Side-chain substitutions in a nanobody against Dictyostelium mgp4

A protein surface that mixes charged and nonpolar side chains poses a chemical problem: a binder has to cover the greasy parts without stripping water from charges it cannot pair. The site considered here, on GTPase activating protein homolog 4 (mgp4) from Dictyostelium discoideum, is such a surface. Its helices and an adjoining loop present arginine, lysine and glutamate alongside proline, leucine and isoleucine.

Target sequence: IPIEEIMFKQKSKFPNLDIPYILVLLVNLIKKLDNGMGMKTEGIFRIPGHTSEVNALKKLINEQGEYQFPPDLYSIHPIASLLKLWLREMPQPLIPNYVYDKSLECQSIEEFIVFFKFLPASNQKIITYLAGFLNELVQPDNVVTSKMNLDNVAMVFAPSFLRCDSQDMILANVDREKTLVKLIIEGYLKLS

Starting nanobody (VHH) sequence: EVQLVESGGGLVQPGGSLRLSCAASGFTFDDWAMGWFRQAPGQEREFVAYITKDSGETDYSDSAKGRFTISRDNAKNTVYLQMNSLKPEDTGVYFCAAAKDTYTTGDLYSYWGQGTQVTVSS

This is the structural model for those sequences.
């Protein structure tokens, strides 16, 4: 479902929330689970959750509107997998295809901001929110246990931010997409 | 040029076994997750199994779990599907696929092989 339709449907329940509630829900679950140690989980975002658990979570959210999960019933990996998957399955990527090539030319966050400011407001707010979360995730006190440094996180999240529509360029752009995501995570304070 | 080439398909009786192989070239195999999908005539392609790039995690569809085993040999750039206790319902074209992450939805995979036919018939 397009971001605009999601924001319209959630307005009655969450009138003051300017990003999709599912993102806030999943990020908050990651932070709160395991007695607040969810972001320190070894291999977070790299180790996939079991397919059956990810699908069960998807069903609860999509079909039943379940926004409250018993935190002790779920491991981190299915929740982390669902966050990446939800972003990957959106009809349009967070960084829209019309700026894809330009975005990969960026060598600094300042260059990214030049076109970022003209993206739809929802995209801007979601990218800023995720960049802040991912910046926190890669802080040294989390990385020492999780083993997921900035480079690792940027690599596994690149498909959640960008989509290459050219089959011939997928391999050539892998490192470029990772580099852009690193810039966004490192420079997230400048996005707001 | 990225190529994924499946082999090892064929005709087998119910209860039999087959081992599928998928030889990969044209990319850094160790950096990609691999999956197996299958398609019966007139049906949509369905997920069978995936394996992470470091071989640390595997998962299976409900119909494959307990009977099929996915594995990979990064030195040979090859992914395998060992299929045991085969049933007529397993008949179809089996495809290997490569992606940057593990998915059960084929649309999210970047590269595909041409497929190998598996026929389970009495």
């Amino acid at each position: 479902i397009p971001i605009e339709e999601i924001m319209f449907k959630q307005k009655s329940k969450f009138p003051n929330l300017d990003i999709p509630y599912i993102l806030v829900l999943l990020v908050n679950l990651i932070k709160k689970l395991d007695n607040g140690m969810g972001m320190k989980t070894e291999g977070i975002f790299r180790i996939p959750g079991h397919t059956s658990e990810v699908n069960a979570l998807k069903k609860l959210i999509n079909e039943q509107g379940e926004y409250q999960f018993p935190p002790d019933l779920y491991s981190i990996h299915p929740i982390a997998s669902l966050l990446k998957l939800w972003l990957r399955e959106m009809p349009q990527p967070l960084i829209p295809n019309y700026v894809y090539d330009k975005s990969l030319e960026c060598q600094s966050i300042e260059e990214f901001i030049v076109f970022f400011k003209f993206l739809p407001a929802s995209n801007q707010k979601i990218i800023t929110y995720l960049a802040g979360f991912l910046n926190e995730l890669v802080q040294p006190d989390n990385v020492v246990t999780s083993k997921m440094n900035l480079d690792n996180v940027a690599m596994v999240f690149a498909p959640s931010f960008l989509r290459c529509d050219s089959q011939d360029m997928i391999l050539a752009n892998v490192d470029r997409e990772k580099t852009l995501v690193k810039l966004i995570i490192e420079g997230y304070l400048k996005l707001s | 040029e990225v190529q994924l080439v499946e082999s090892g398909g064929g005709l087998v009786q119910p209860g039999g076994s087959l081992r599928l192989s998928c030889a990969a070239s044209g990319f850094t195999f160790d950096d990609w997750a691999m999956g197996w999908f299958r398609q019966a005539p007139g049906q949509e392609r369905e997920f069978v199994a995936y394996i992470t790039k470091d071989s640390g995690e595997t998962d299976y569809s409900d119909s494959a779990k307990g009977r099929f085993t996915i594995s990979r040999d990064n030195a040979k750039n090859t992914v395998y599907l060992q299929m045991n206790s085969l049933k007529p319902e397993d008949t179809g074209v089996y495809f290997c696929a490569a992606a940057k992450d593990t998915y059960t939805t084929g649309d999210l995979y970047s590269y595909w092989g041409q497929g190998t036919q598996v026929t389970v018939s009495s």

Every structure here is a computer model, and every effect on binding is predicted from such models rather than measured. Residues are numbered sequentially along each chain, without an antibody numbering scheme.

In the starting model, the binder's CDR1 loop rests against target Ile170 and Leu171, and CDR2 follows the target from Arg46 to Thr51. CDR3 reaches across several helices, meeting target Lys84, Arg88, Gln167 and Glu177, among others. Each variant is made from the best design so far, called the incumbent, and is compared with it.

Variant 1. Changing Lys53 to Met in CDR2 is predicted to be tolerated, with essentially no change. Neither lysine nor methionine keeps a steady contact with the target, although binder Tyr103 loses its packing against target Leu85. The positive charge at position 53 appears to matter little, and the starting design remains the incumbent.

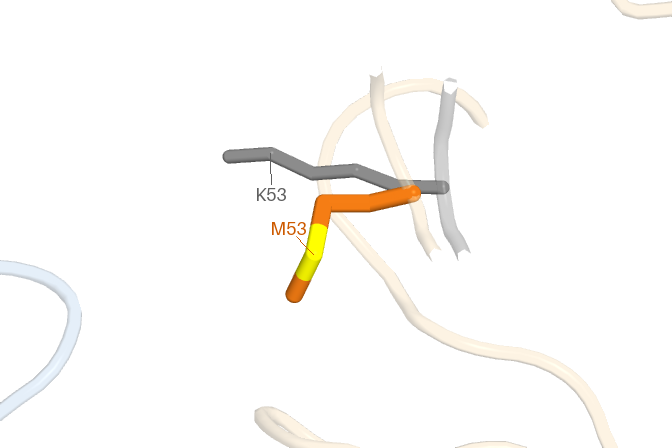
Lys53 to Met, with the old side chain in gray and the new in orange; target residues, blue in close-ups, are too distant to appear here. Dashes in these pictures mark polar contacts in a single prediction; the text goes by what most predictions agree on, which may be fewer bonds.

Variant 2. At the same position, Lys53 to Trp is predicted to be slightly advantageous. Where lysine had no stable partner, tryptophan lies against Arg46 in the target loop. A broad aromatic ring is a good surface for an arginine, which may explain why it helps where methionine does not. This variant becomes the incumbent.

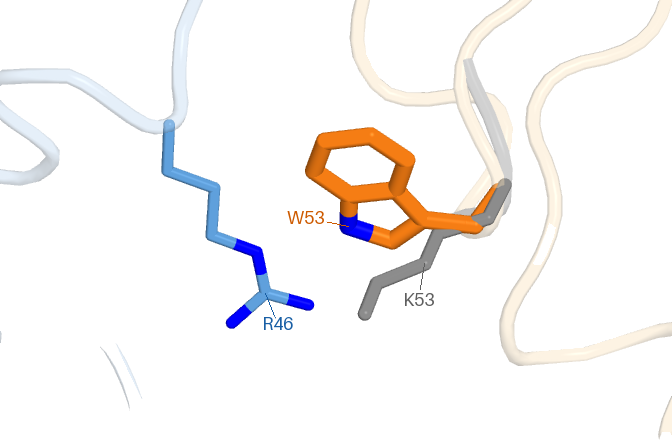
Lys53 to Trp, shown with target Arg46.

Variant 3. Gly26 to Met in CDR1 and Asp54 to Gln in CDR2 are together predicted to be damaging. Gln54 forms a hydrogen bond to target Arg46, which Asp54 only grazes in the incumbent, and binder Trp53 gains contact with target Val156. However, Met26 finds no steady partner, binder Phe27 and Tyr111 lose their packing against target Leu171, and binder Glu57 parts from target Ile47. The losses may outweigh the gains, but neither substitution can be blamed alone, and both are dropped.

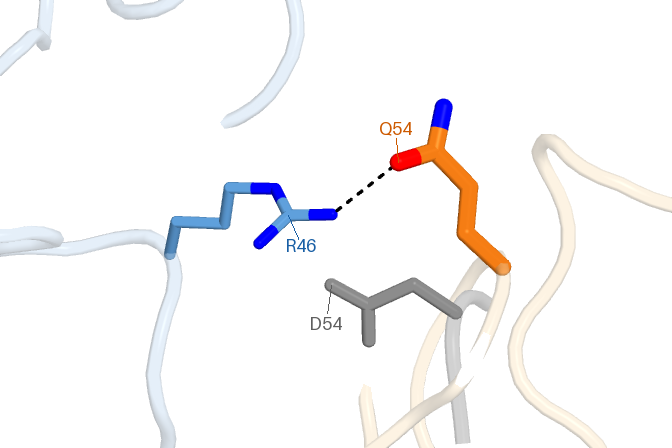
Asp54 to Gln, shown with target Arg46.

Variant 4. Pairing Lys100 to Met with Asp101 to Tyr in CDR3 is predicted to be severely damaging. In the incumbent, Lys100 brushes target Pro159 and Val174, while Asp101 forms a salt bridge with target Lys84. The variant cannot be placed reliably on the target, so its contacts are unknown. Removal of the salt bridge is a plausible contributor, and the incumbent stands.

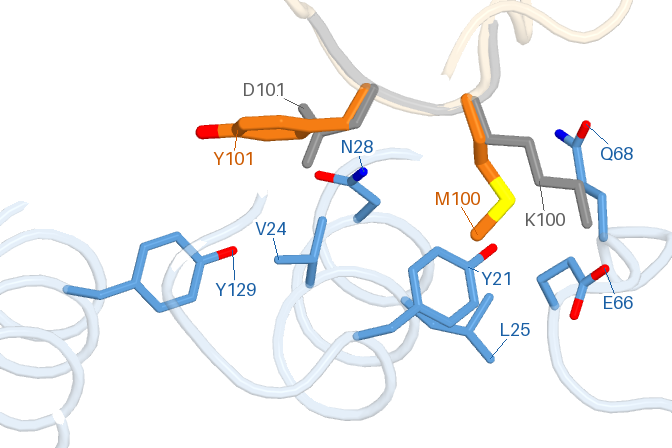
Lys100 to Met and Asp101 to Tyr, with the old binder laid onto the new pose near target Tyr21, Val24, Leu25, Asn28, Glu66, Gln68 and Tyr129.

Variant 5. Returning Trp53 to Lys while changing Lys100 to His is predicted to be highly damaging. The model settles on no dependable binding arrangement. Because lysine at position 53 was only slightly inferior before, suspicion falls on the shorter, mostly neutral histidine, although it is not tested alone. Neither substitution is kept.

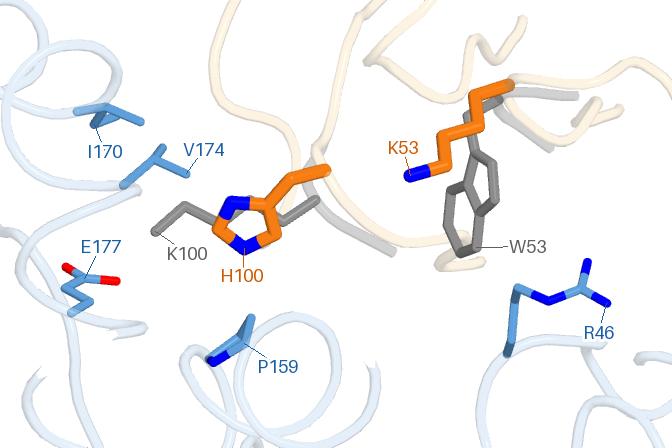
Trp53 to Lys and Lys100 to His, with target Arg46, Pro159, Ile170, Val174 and Glu177.

Variant 6. Lys100 to Arg and Ser110 to Asp, both in CDR3, are predicted to be advantageous as a pair. Arg100 packs against target Pro159 and Val174, which lysine only skimmed, and forms a salt bridge with target Glu177. Its long side chain and flat charged tip seem suited to a helix offering both nonpolar surface and an acid. Asp110 retains the backbone hydrogen bond to target Gln167 and adds contact with Ile170. The credit cannot be divided, and both substitutions enter the incumbent.

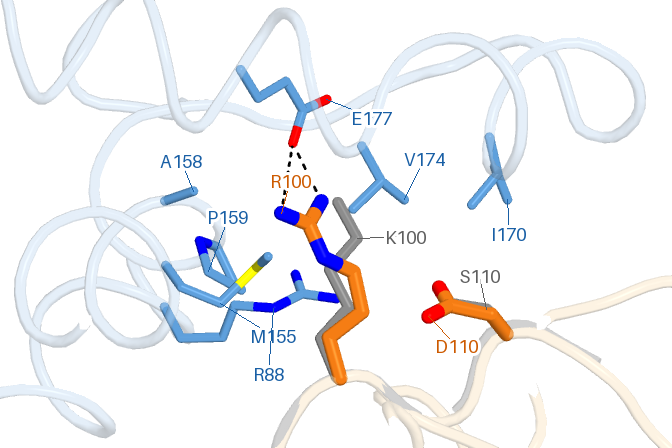
Lys100 to Arg and Ser110 to Asp, with target residues including Pro159, Ile170, Val174 and Glu177.

Variant 7. The CDR3 substitution Thr102 to Tyr is predicted to be advantageous. Threonine hardly reaches target Pro48, whereas tyrosine packs against both Pro48 and Ser81 and hydrogen-bonds to the serine. A ring tipped with a hydroxyl can serve both a nonpolar loop residue and a polar helix residue, which probably explains the gain. Binder Arg100 loses its packing against target Pro159, but Tyr102 is carried forward.

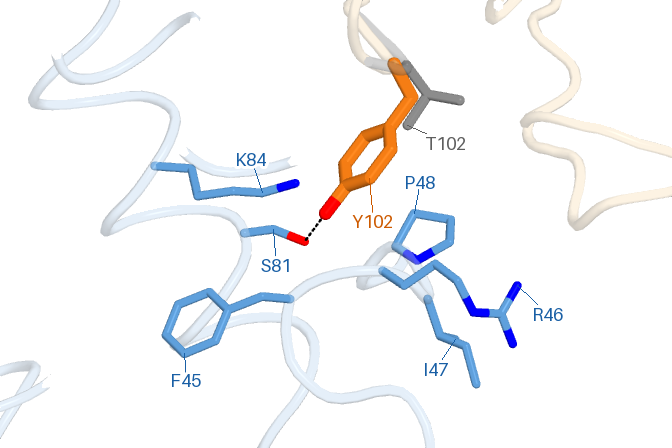
Thr102 to Tyr, with target Phe45, Arg46, Ile47, Pro48, Ser81 and Lys84.

Variant 8. Lengthening Asp101 to Glu is predicted to be damaging. The salt bridge with target Lys84 survives, but binder Tyr102 and Tyr103 lose packing against target Ser81 and Leu85, respectively. Contacts gained elsewhere with target His50 and Pro159 evidently do not compensate. The extra methylene may force CDR3 to shift to keep the charges paired, and Asp101 stays.

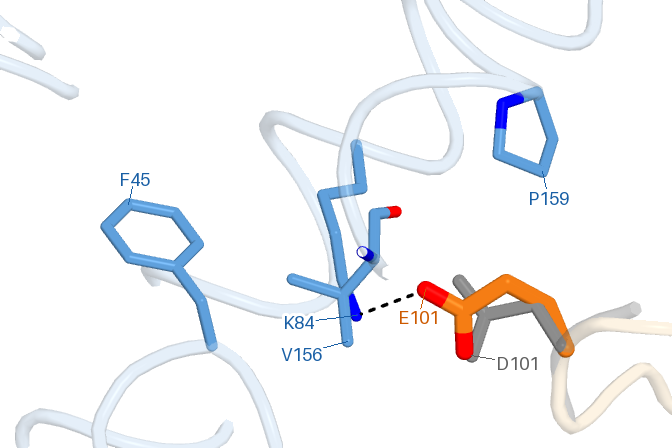
Asp101 to Glu, with target Phe45, Lys84, Val156 and Pro159.

Variant 9. For Leu108 to Trp in CDR3, the predicted effect is damaging. Tryptophan rests against target Arg88 just as leucine does, so the added bulk brings it no new partner. Elsewhere, binder Arg100 regains target Pro159 while binder Tyr103 loses target Leu85. This exchange does not clearly explain the result, and the incumbent is unchanged.

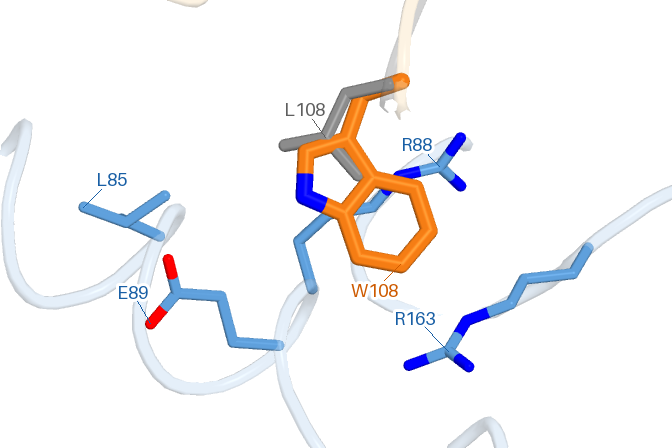
Leu108 to Trp, with target Leu85, Arg88, Glu89 and Arg163.

Variant 10. Trimming Asp110 to Ala is predicted to be severely damaging. The contacts do not account for this: alanine keeps both the backbone hydrogen bond to target Gln167 and the packing against Ile170, and a few contacts appear elsewhere. The carboxylate might support the loop's shape or contribute longer-range electrostatics. Asp110 is retained.

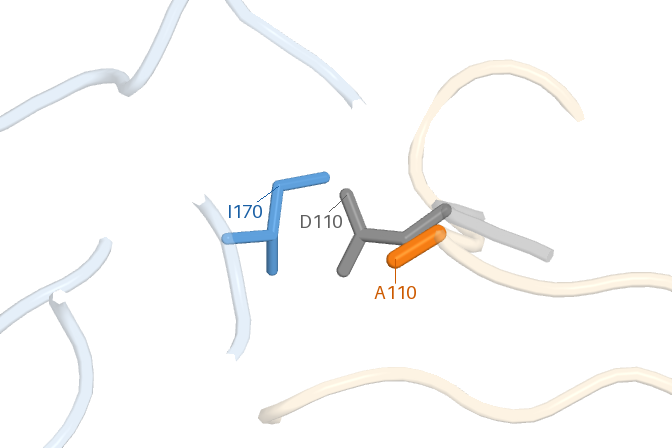
Asp110 to Ala, shown with target Ile170.

Variant 11. With Leu108 to Phe, the predicted effect is slightly advantageous. Phenylalanine keeps the contact with target Arg88 and extends to neighboring Glu89. Binder Tyr103 loses target Leu85, as it does with Trp108, so that loss cannot distinguish the two outcomes. A single ring may simply fit this helix surface better than the larger indole. Phe108 joins the incumbent.

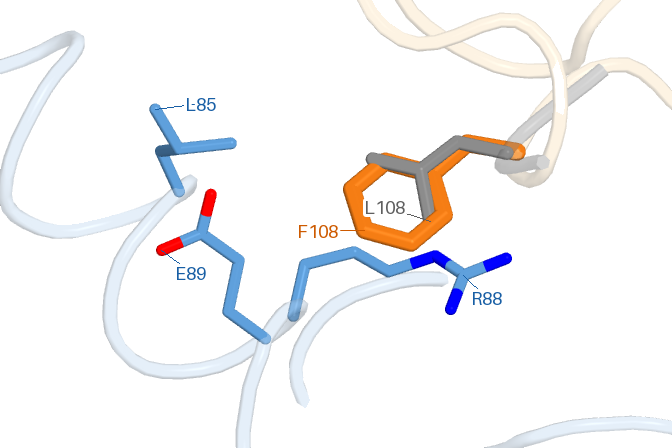
Leu108 to Phe, with target Leu85, Arg88 and Glu89.

Variant 12. Asp101 to Trp is predicted to be highly damaging. Tryptophan packs against target Phe45, Lys84 and Val156, but the salt bridge is gone. Despite new hydrogen bonds to the target loop, binder Val2, Tyr102 and Tyr103 all lose some packing. Covering a lysine while removing its countercharge is probably costly, and the bulk may also disturb CDR3. The incumbent keeps its aspartate.

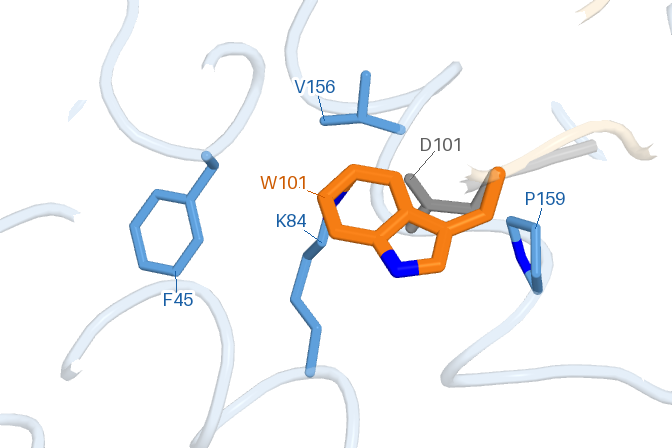
Asp101 to Trp, with target Phe45, Lys84, Val156 and Pro159.

Variant 13. Combining Asp59 to Tyr in CDR2 with the reversal of Tyr102 to Thr is predicted to be severely damaging. In the incumbent, Asp59 hydrogen-bonds to the backbone and side chain of target Thr51, and Tyr102 spans target Pro48 and Ser81. Without them, no trustworthy placement emerges. Earlier designs dock with Thr102, so the change at position 59 probably contributes, though it is not isolated. Both substitutions are discarded.

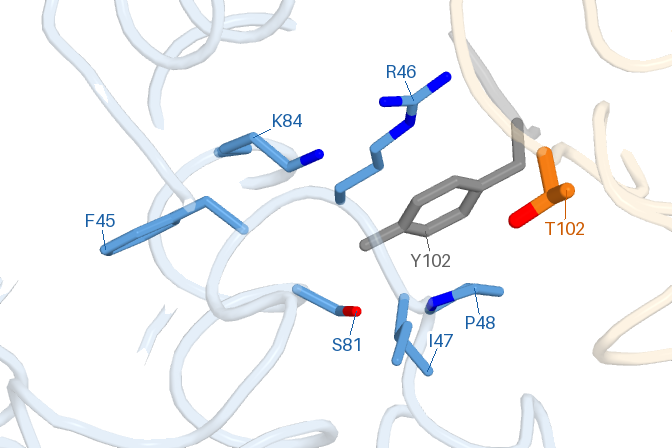
Tyr102 to Thr, with target Phe45, Arg46, Ile47, Pro48, Ser81 and Lys84.

Variant 14. In CDR1, Trp32 to Glu is predicted to be damaging. Tryptophan covers target Leu171, while glutamate makes only glancing contact, and binder Val2 also loses that leucine. Other contacts shift in both directions. A charged side chain is probably a poor replacement for a ring on this nonpolar patch, and Trp32 remains.

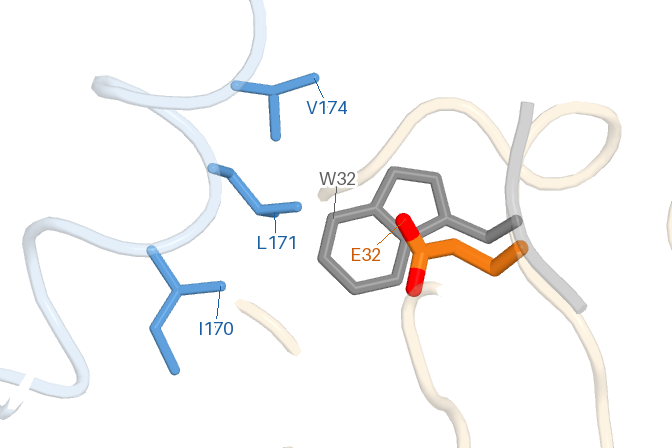
Trp32 to Glu, with target Ile170, Leu171 and Val174.

The best design overall is variant 11, carrying Lys53 to Trp, Lys100 to Arg, Thr102 to Tyr, Leu108 to Phe and Ser110 to Asp. Together these substitutions are predicted to be strongly advantageous relative to the start, and the interface is modelled with confidence.

Final sequence: EVQLVESGGGLVQPGGSLRLSCAASGFTFDDWAMGWFRQAPGQEREFVAYITWDSGETDYSDSAKGRFTISRDNAKNTVYLQMNSLKPEDTGVYFCAAARDYYTTGDFYDYWGQGTQVTVSS

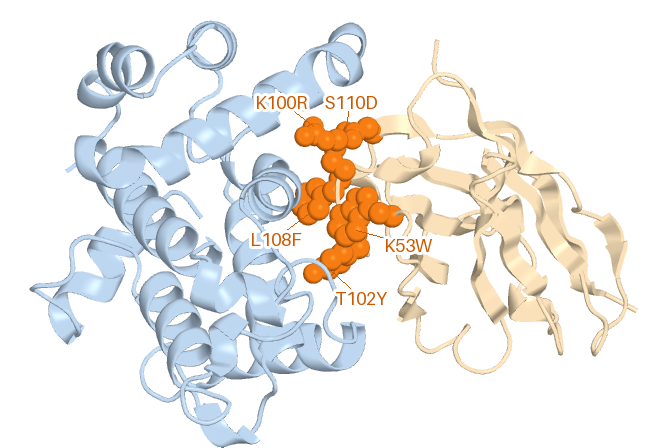
The whole final complex, with the target in pale blue, the binder in pale orange and the side chains that differ from the start as orange spheres.

Against this target, the predictions favor a CDR3 with well-placed charges: a short acid at binder position 101 for target Lys84, and arginine at 100 for target Glu177 in company with aspartate at 110. Around these, they favor aromatic rings on the binder, with Tyr102 against target Pro48 and Ser81 and Trp32 over target Leu171. Smaller predicted gains come from binder Trp53 beside target Arg46 and binder Phe108 beside target Arg88 and Glu89. On less direct evidence, they also support keeping binder Asp59 paired with target Thr51.

The predictions disfavor a longer or bulkier residue at binder position 101, alanine at 110, tryptophan at 108 and glutamate at 32. Added size appears to help when it reaches a new partner while leaving the existing charge pairs intact.